# Designing a minibinder for an archaeal ArsR family transcriptional regulator

Target sequence: MKVFKCLHQSNIMDMCSVEDTELEVADVEEFLKIFRLLSNPIRLKIALLIKNKERCVCELERALKIDQTLVSHHLRSFKEIDAVNERRAGKWRYYKLKDENLKKVLSII

Starting binder: QKTEEILDKKLMKAALKERKEFYKAIPKIAKEVGMPEEEVRAIGKMFWKMFKAKVKNVKEKRQ

Here is the predicted structure of the unmutated complex.
């Protein structure tokens, strides 16, 4: 999440600006979260399965041979750092990678 | 100045810890994911390369 500063109405100069240093540090911190995410075998496999193709939870259950509760638990980790797009179709949920740094790291495979 | 250096050291310490843990786990990750260890290692190397580039960019902007 990027940090920005908003001034009150009476002070309109430099109102929703974000310092370059704060943005760059936050970017590095967010990037480190991706490394933590991928340091788990289940989550790395999820990321590889959805890096170029949208998949539903049921497909992930079958591929990983784990139940839906555990799949959802790991997907929450992706959602917490905004690393995936979620699409709902009826009762089904579909996931695809969103984070460009994550895609780039995995593009070497 | 000093706050920036403390933050940078904290980030680097965290990054080195994550790198150490990832590399330590490469055999297990490779086995469980079903991919060669060299491919898992390549992911770690790419991550580290990108991390260093981002840190360098931050330091250059402070100059």
């Amino acid at each position: 999440m990027k940090v920005f500063k908003c001034l009150h109405q009476s002070n309109i100069m430099d109102m929703c600006s974000v310092e370059d240093t704060e943005l760059e540090v936050a970017d590095v911190e967010e990037f480190l979260k991706i490394f933590r995410l991928l340091s788990n075998p289940i989550r790395l496999k999820i990321a590889l399965l959805i890096k170029n193709k949208e998949r539903c939870v049921c497909e992930l259950e079958r591929a990983l041979k784990i139940d839906q509760t555990l799949v959802s638990h790991h997907l929450r980790s992706f959602k917490e750092i905004d690393a995936v797009n979620e699409r709902r179709a009826g009762k089904w949920r579909y996931y695809k990678l969103k984070d460009e740094n994550l895609k780039k790291v995995l593009s070497i495979i | 100045q000093k706050t920036e250096e403390i933050l940078d050291k904290k980030l680097m310490k965290a990054a080195l810890k994550e790198r150490k843990e990832f590399y330590k786990a490469i055999p297990k990750i490779a086995k469980e994911v079903g991919m060669p260890e060299e491919e898992v290692r390549a992911i770690g190397k790419m991550f580290w390369k990108m991390f260093k580039a981002k840190v360098k960019n931050v330091k250059e902007k402070r100059q």

All structures here are computed, and every verdict on binding is a prediction drawn from a modelled interface, not a measurement.

1. Q: Each design is compared with the parent, the best binder so far. What comes of changing the binder's glutamate 39 to alanine?

A: The prediction is essentially unchanged, so the parent stays. Glu39, in the second helix, only grazes the target's Ile109, and Ala39 has no lasting contact, so little seems to be lost.

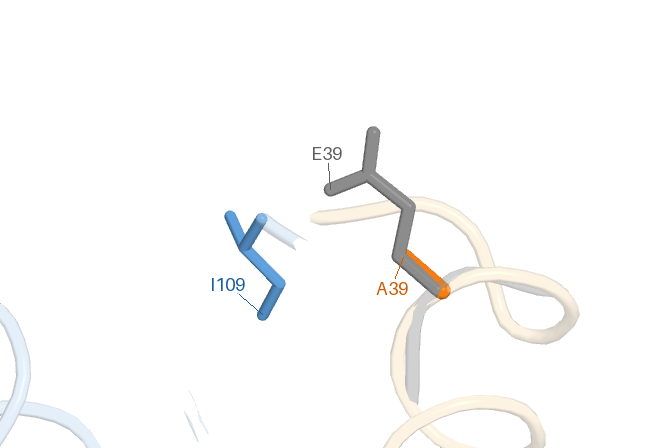
Glutamate 39 to alanine near the target's Ile109, with the old side chain gray, the new one orange and target residues blue. Each close-up shows one of several predicted models, with close polar atoms joined by dashes; the text follows the consensus of the predictions, so the two can differ.

2. Q: How does isoleucine 43 to proline fare?

A: It comes out far behind in the prediction. Ile43 rests against the target's Leu44 and Ile109. Proline keeps only Ile109, and the binder's Met46 loses the target's Lys104. Lacking a backbone amide hydrogen, proline probably also distorts the second helix.

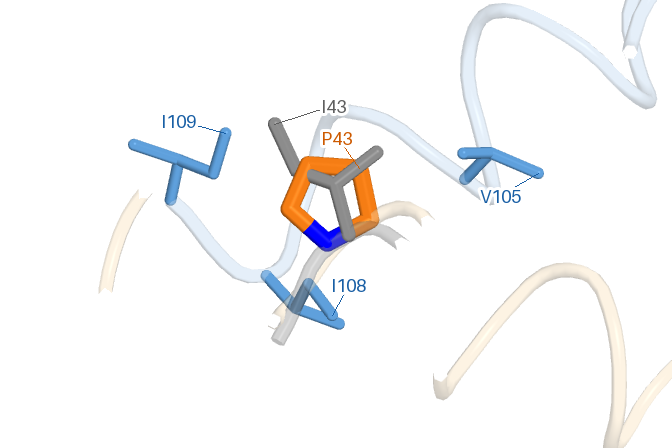
Isoleucine 43 to proline, overlaid near the target's Val105, Ile108 and Ile109.

3. Q: What does lysine 28 to glutamine do?

A: The predicted effect is neutral. Neither side chain at this first-helix position holds a target contact here. The binder's Leu7 loses the target's Val25, at no evident cost.

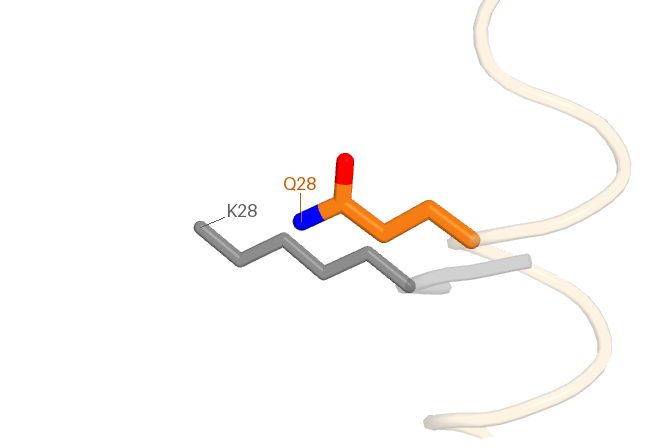
Lysine 28 to glutamine, with no target residue close enough to show.

4. Q: And lysine 54 to tyrosine?

A: The predicted effect is strongly negative. Lys54, in the second helix, forms a salt bridge with the target's Asp27 and lies against its Phe31. The tyrosine design cannot be placed reliably, so its contacts are unknown. A broad, rigid ring may not fit where a flexible chain does.

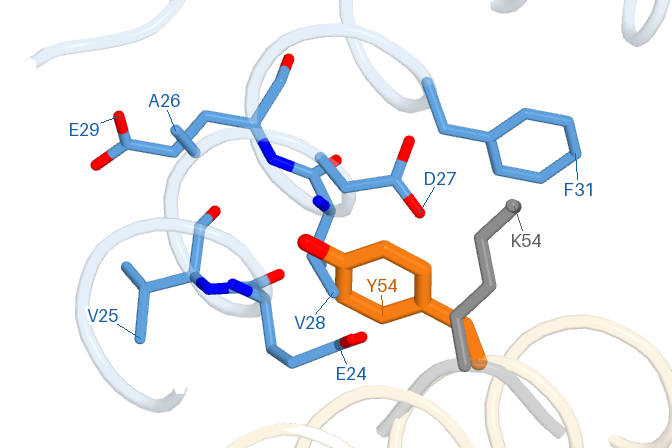
Lysine 54 to tyrosine, laid onto the parent's pose near the target's Asp27, Val28 and Phe31.

5. Q: What follows from leucine 11 to isoleucine?

A: The design draws level in the prediction. In the first helix, Leu11 sits against the target's Val28 and Glu29, while Ile11 brushes those two, Val25 and Leu32. Either hydrophobic shape seems adequate.

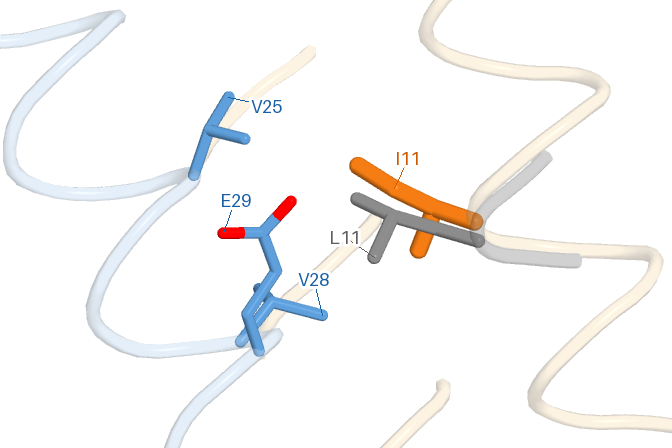
Leucine 11 to isoleucine beside the target's Val25, Val28 and Glu29.

6. Q: What happens with phenylalanine 47 to methionine?

A: It comes out ahead in the prediction and becomes the parent. From the second helix, Phe47 meets the target's Phe31, Leu32, Ile34 and Phe35. Met47 trades Leu32 for Val105, and the binder's Trp48 now reaches the target's Phe35. A flexible hydrophobic chain may settle into this patch more easily than a ring.

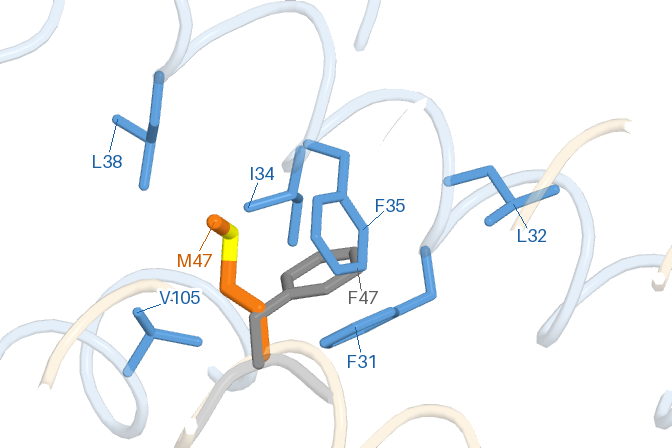
Phenylalanine 47 to methionine among the target's Phe31, Leu32, Ile34, Phe35 and Val105.

7. Q: How does lysine 49 to glutamate compare?

A: The prediction hardly moves, and the Met47 parent stays. Neither residue at this second-helix position engages the target, which probably explains why reversing the charge is tolerated.

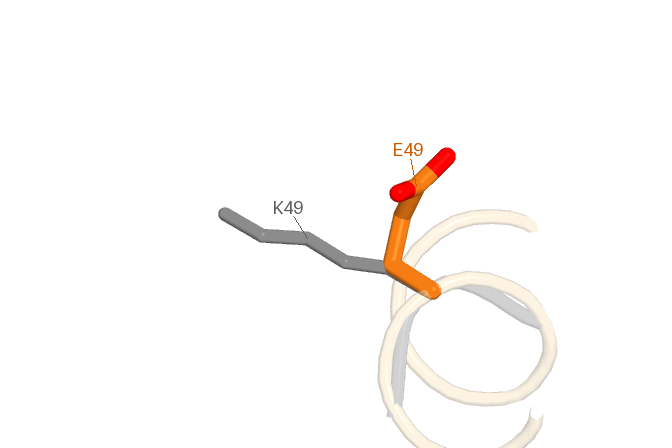
Lysine 49 to glutamate in overlay, with no target residue near enough to draw.

8. Q: What about glutamate 18 to aspartate?

A: The predicted effect is negligible. Glu18, in the first helix, touches the target's Phe35 and forms a salt bridge with its Arg36. Asp18 does both too, so the shorter acid apparently reaches far enough.

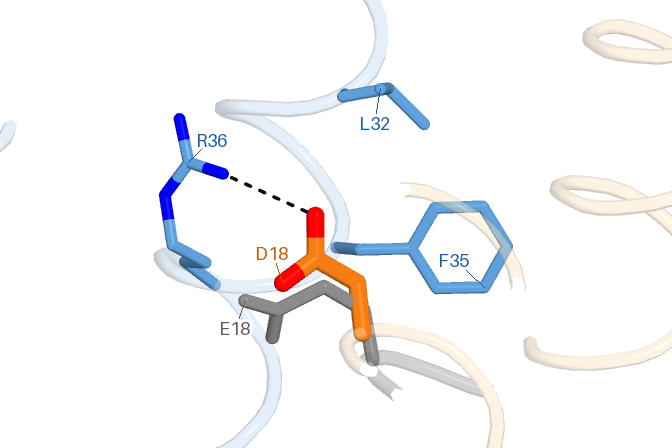
Glutamate 18 to aspartate beside the target's Leu32, Phe35 and Arg36.

9. Q: What is the result of isoleucine 43 to glutamate?

A: The design falls far behind in the prediction. Ile43 nestles against the target's Leu44 and Ile109, whereas the glutamate design yields no trustworthy complex. Burying a charge among hydrophobic side chains is probably costly. Together with the proline result, this suggests the site needs a nonpolar residue compatible with a helix.

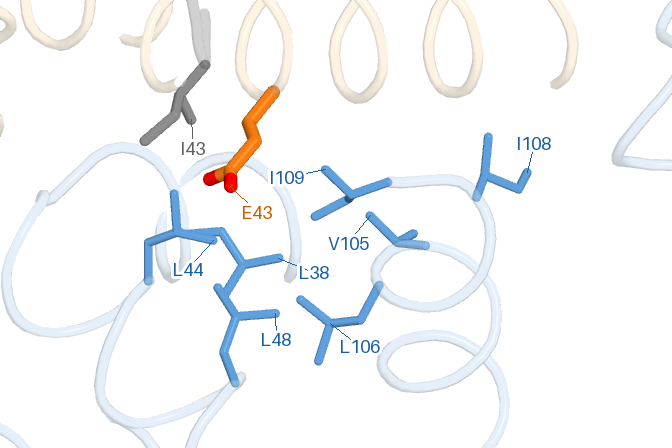
Isoleucine 43 to glutamate near the target's Leu44, Leu48, Val105 and Ile109.

10. Q: Where does isoleucine 29 to leucine land?

A: The predicted effect is positive, and this design is the new parent. Ile29, in the first helix, contacts the target's Ser39 and Pro41. Leu29 adds Asn40 and Leu44, although the binder's Ile43 gives up Leu44. Branching farther from the backbone may let leucine cover this surface better.

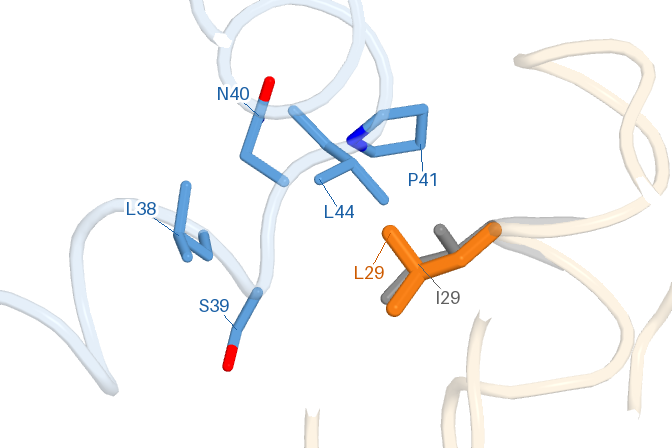
Isoleucine 29 to leucine beside the target's Ser39, Asn40, Pro41 and Leu44.

11. Q: What does phenylalanine 22 to glutamine bring?

A: Its predicted effect is sharply negative. Phe22, in the first helix, lies against the target's Leu38 and Ser39. Gln22 instead touches the target's Phe35 and hydrogen-bonds to its backbone. The binder's Met47 and Phe51 gain contacts, while its Ala15, Lys28 and Leu29 lose some. A hydrogen bond seems a poor replacement for the ring's hydrophobic bulk.

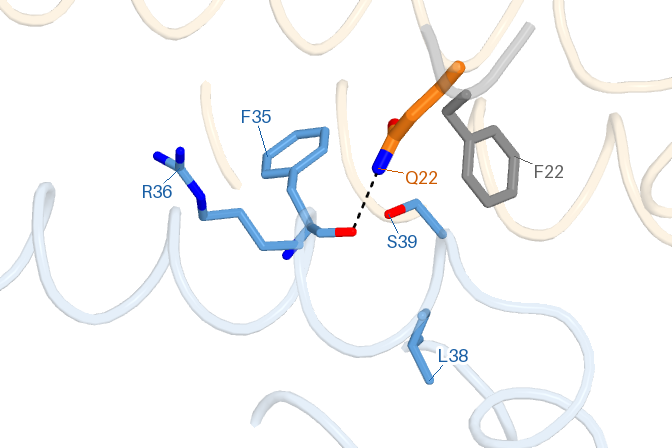
Phenylalanine 22 to glutamine near the target's Phe35, Leu38 and Ser39.

12. Q: How do lysine 54 to methionine and valine 58 to arginine fare together?

A: The pair ties with the parent in the prediction and is not kept. Met54 retains the target's Phe31 but loses lysine's salt bridge to Asp27 and hydrogen bond to Asn101. Farther along the second helix, Val58 rests on the target's Glu24, whereas Arg58 only skims Glu24 and Val25. The binder's Ala15 and Lys61 also lose contacts. The salt bridge looks dispensable, though the two changes could be offsetting each other.

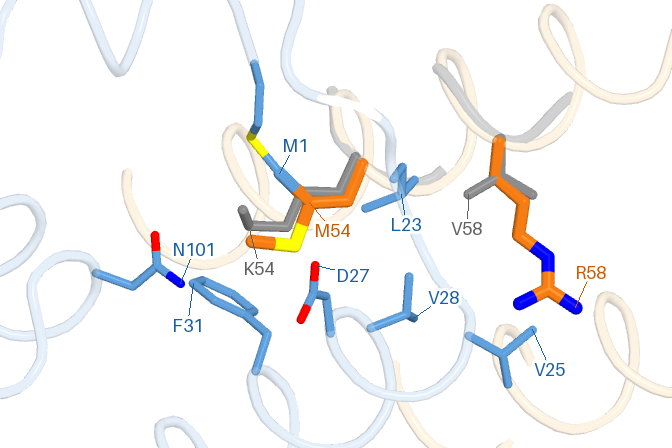
Lysine 54 to methionine and valine 58 to arginine, overlaid near the target's Val25, Asp27, Phe31 and Asn101.

13. Q: What about glutamate 18 to lysine with phenylalanine 51 to methionine?

A: This design comes out far behind in the prediction. Lys18 touches the target's Leu32 and Phe35 but loses the salt bridge to Arg36. In the second helix, Phe51 covers the target's Val28, Leu32 and Phe31, and Met51 keeps only the last. The binder also moves on the target, gaining some contacts and losing others. Charge repulsion and thinner hydrophobic coverage are both plausible causes, but neither is isolated.

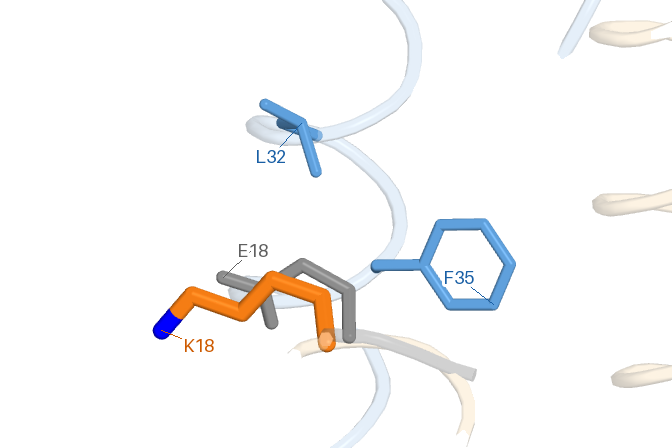
Glutamate 18 to lysine, overlaid near the target's Leu32 and Phe35.

14. Q: What comes of valine 55 to threonine?

A: The predicted effect is negative. Val55, in the second helix, just reaches the target's Val28, and Thr55 sits more firmly against it. The binder's Phe22 gains the target's Phe35, while its Lys28 loses Pro41 and its Lys54 loses the hydrogen bond to Asn101. These contacts do not clearly explain the drop, though a hydroxyl may be unwelcome beside a nonpolar side chain.

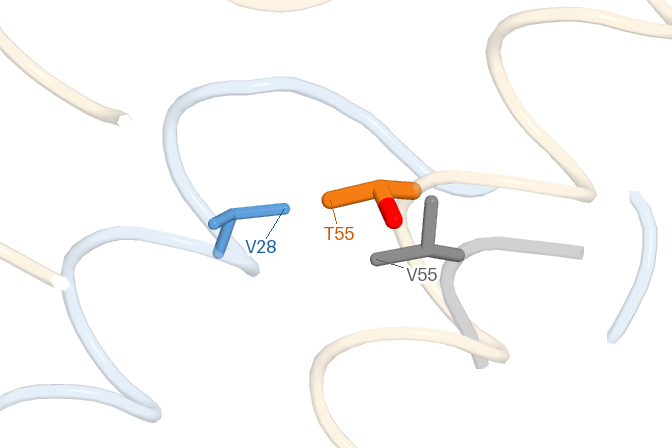
Valine 55 to threonine beside the target's Val28.

15. Q: How does leucine 7 to isoleucine turn out?

A: It makes no real difference to the prediction. Both side chains, early in the first helix, make only glancing contact with the target's Val25, so their shape probably matters little.

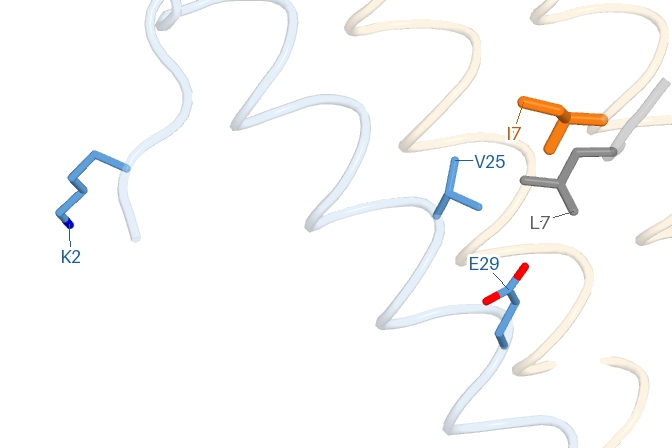
Leucine 7 to isoleucine near the target's Lys2, Val25 and Glu29.

16. Q: What results from alanine 15 to glycine with lysine 54 to methionine?

A: The pair comes out ahead in the prediction and is carried forward as the parent. In the first helix, Gly15 keeps only a trace of alanine's contact with the target's Leu32. Met54 gives up the target's Asp27 and Asn101, keeps Phe31 and adds Leu23 and Val28. The binder's Asn57 and Val58 also reach Leu23, and its Phe22 gains Phe35, while its Lys61 loses a salt bridge to Glu24. A wider hydrophobic patch may account for the gain, but neither change is tried alone, and Met54 only ties when paired with Arg58.

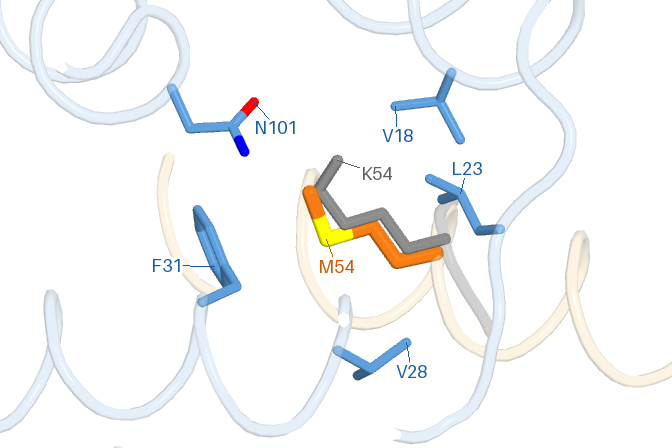
Lysine 54 to methionine, overlaid near the target's Leu23, Val28, Phe31 and Asn101.

17. Q: What happens with glutamate 18 to lysine and methionine 47 to glutamine?

A: The predicted effect is heavily negative, and the parent stays. Glu18 pairs with the target's Arg36, and Met47 sits among its Phe31, Ile34, Phe35 and Val105. No dependable arrangement emerges for the new design. Like charges facing each other or a polar amide in a hydrophobic patch could be responsible, and the two cannot be separated.

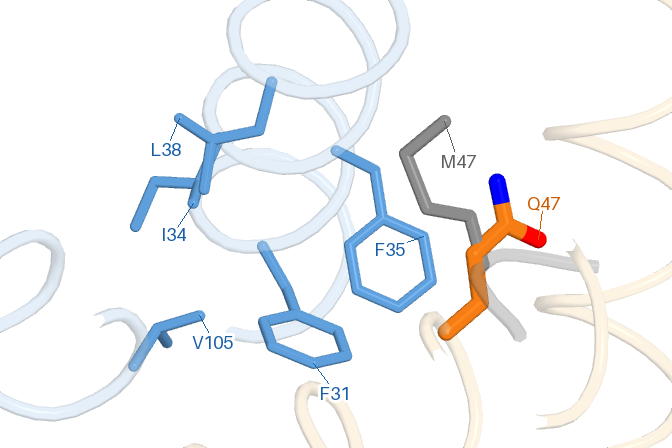
Methionine 47 to glutamine near the target's Phe31, Ile34, Phe35 and Val105.

Design 16 is the best overall. It carries Gly15, Leu29, Met47 and Met54, has a confidently modelled interface, and comes out far ahead of the starting binder in the prediction.

Final binder: QKTEEILDKKLMKAGLKERKEFYKAIPKLAKEVGMPEEEVRAIGKMMWKMFKAMVKNVKEKRQ

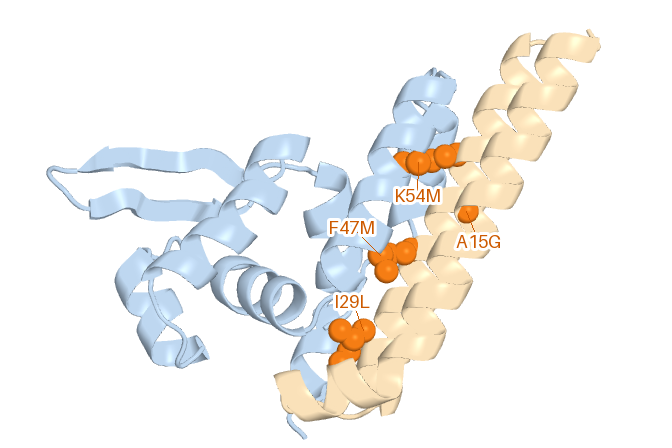
The final complex, with the target pale blue, the binder pale orange and side chains that differ from the start as orange spheres.

For this target, the predictions favor a mostly hydrophobic binding face. At its center, the binder's Met47, Met50 and Phe51 surround the target's Phe31, with flexible methionine preferred over phenylalanine at 47. The first helix does well with the Phe22 ring against the target's Phe35, Leu38 and Ser39, and with Leu29 over its Pro41 and Leu44. Binder position 43 favors a nonpolar side chain beside the target's Ile109. An acid of either length at binder position 18 pairs with the target's Arg36, and Met54, favored in combination with Gly15, extends the interface to the target's Leu23.

Binder positions 7, 11, 28, 39 and 49 tolerate the changes tried. The predictions argue against proline or glutamate at 43, glutamine at 22, tyrosine at 54 and threonine at 55. Lysine at 18, glutamine at 47 and methionine at 51 are also suspect, though each is seen only alongside another change.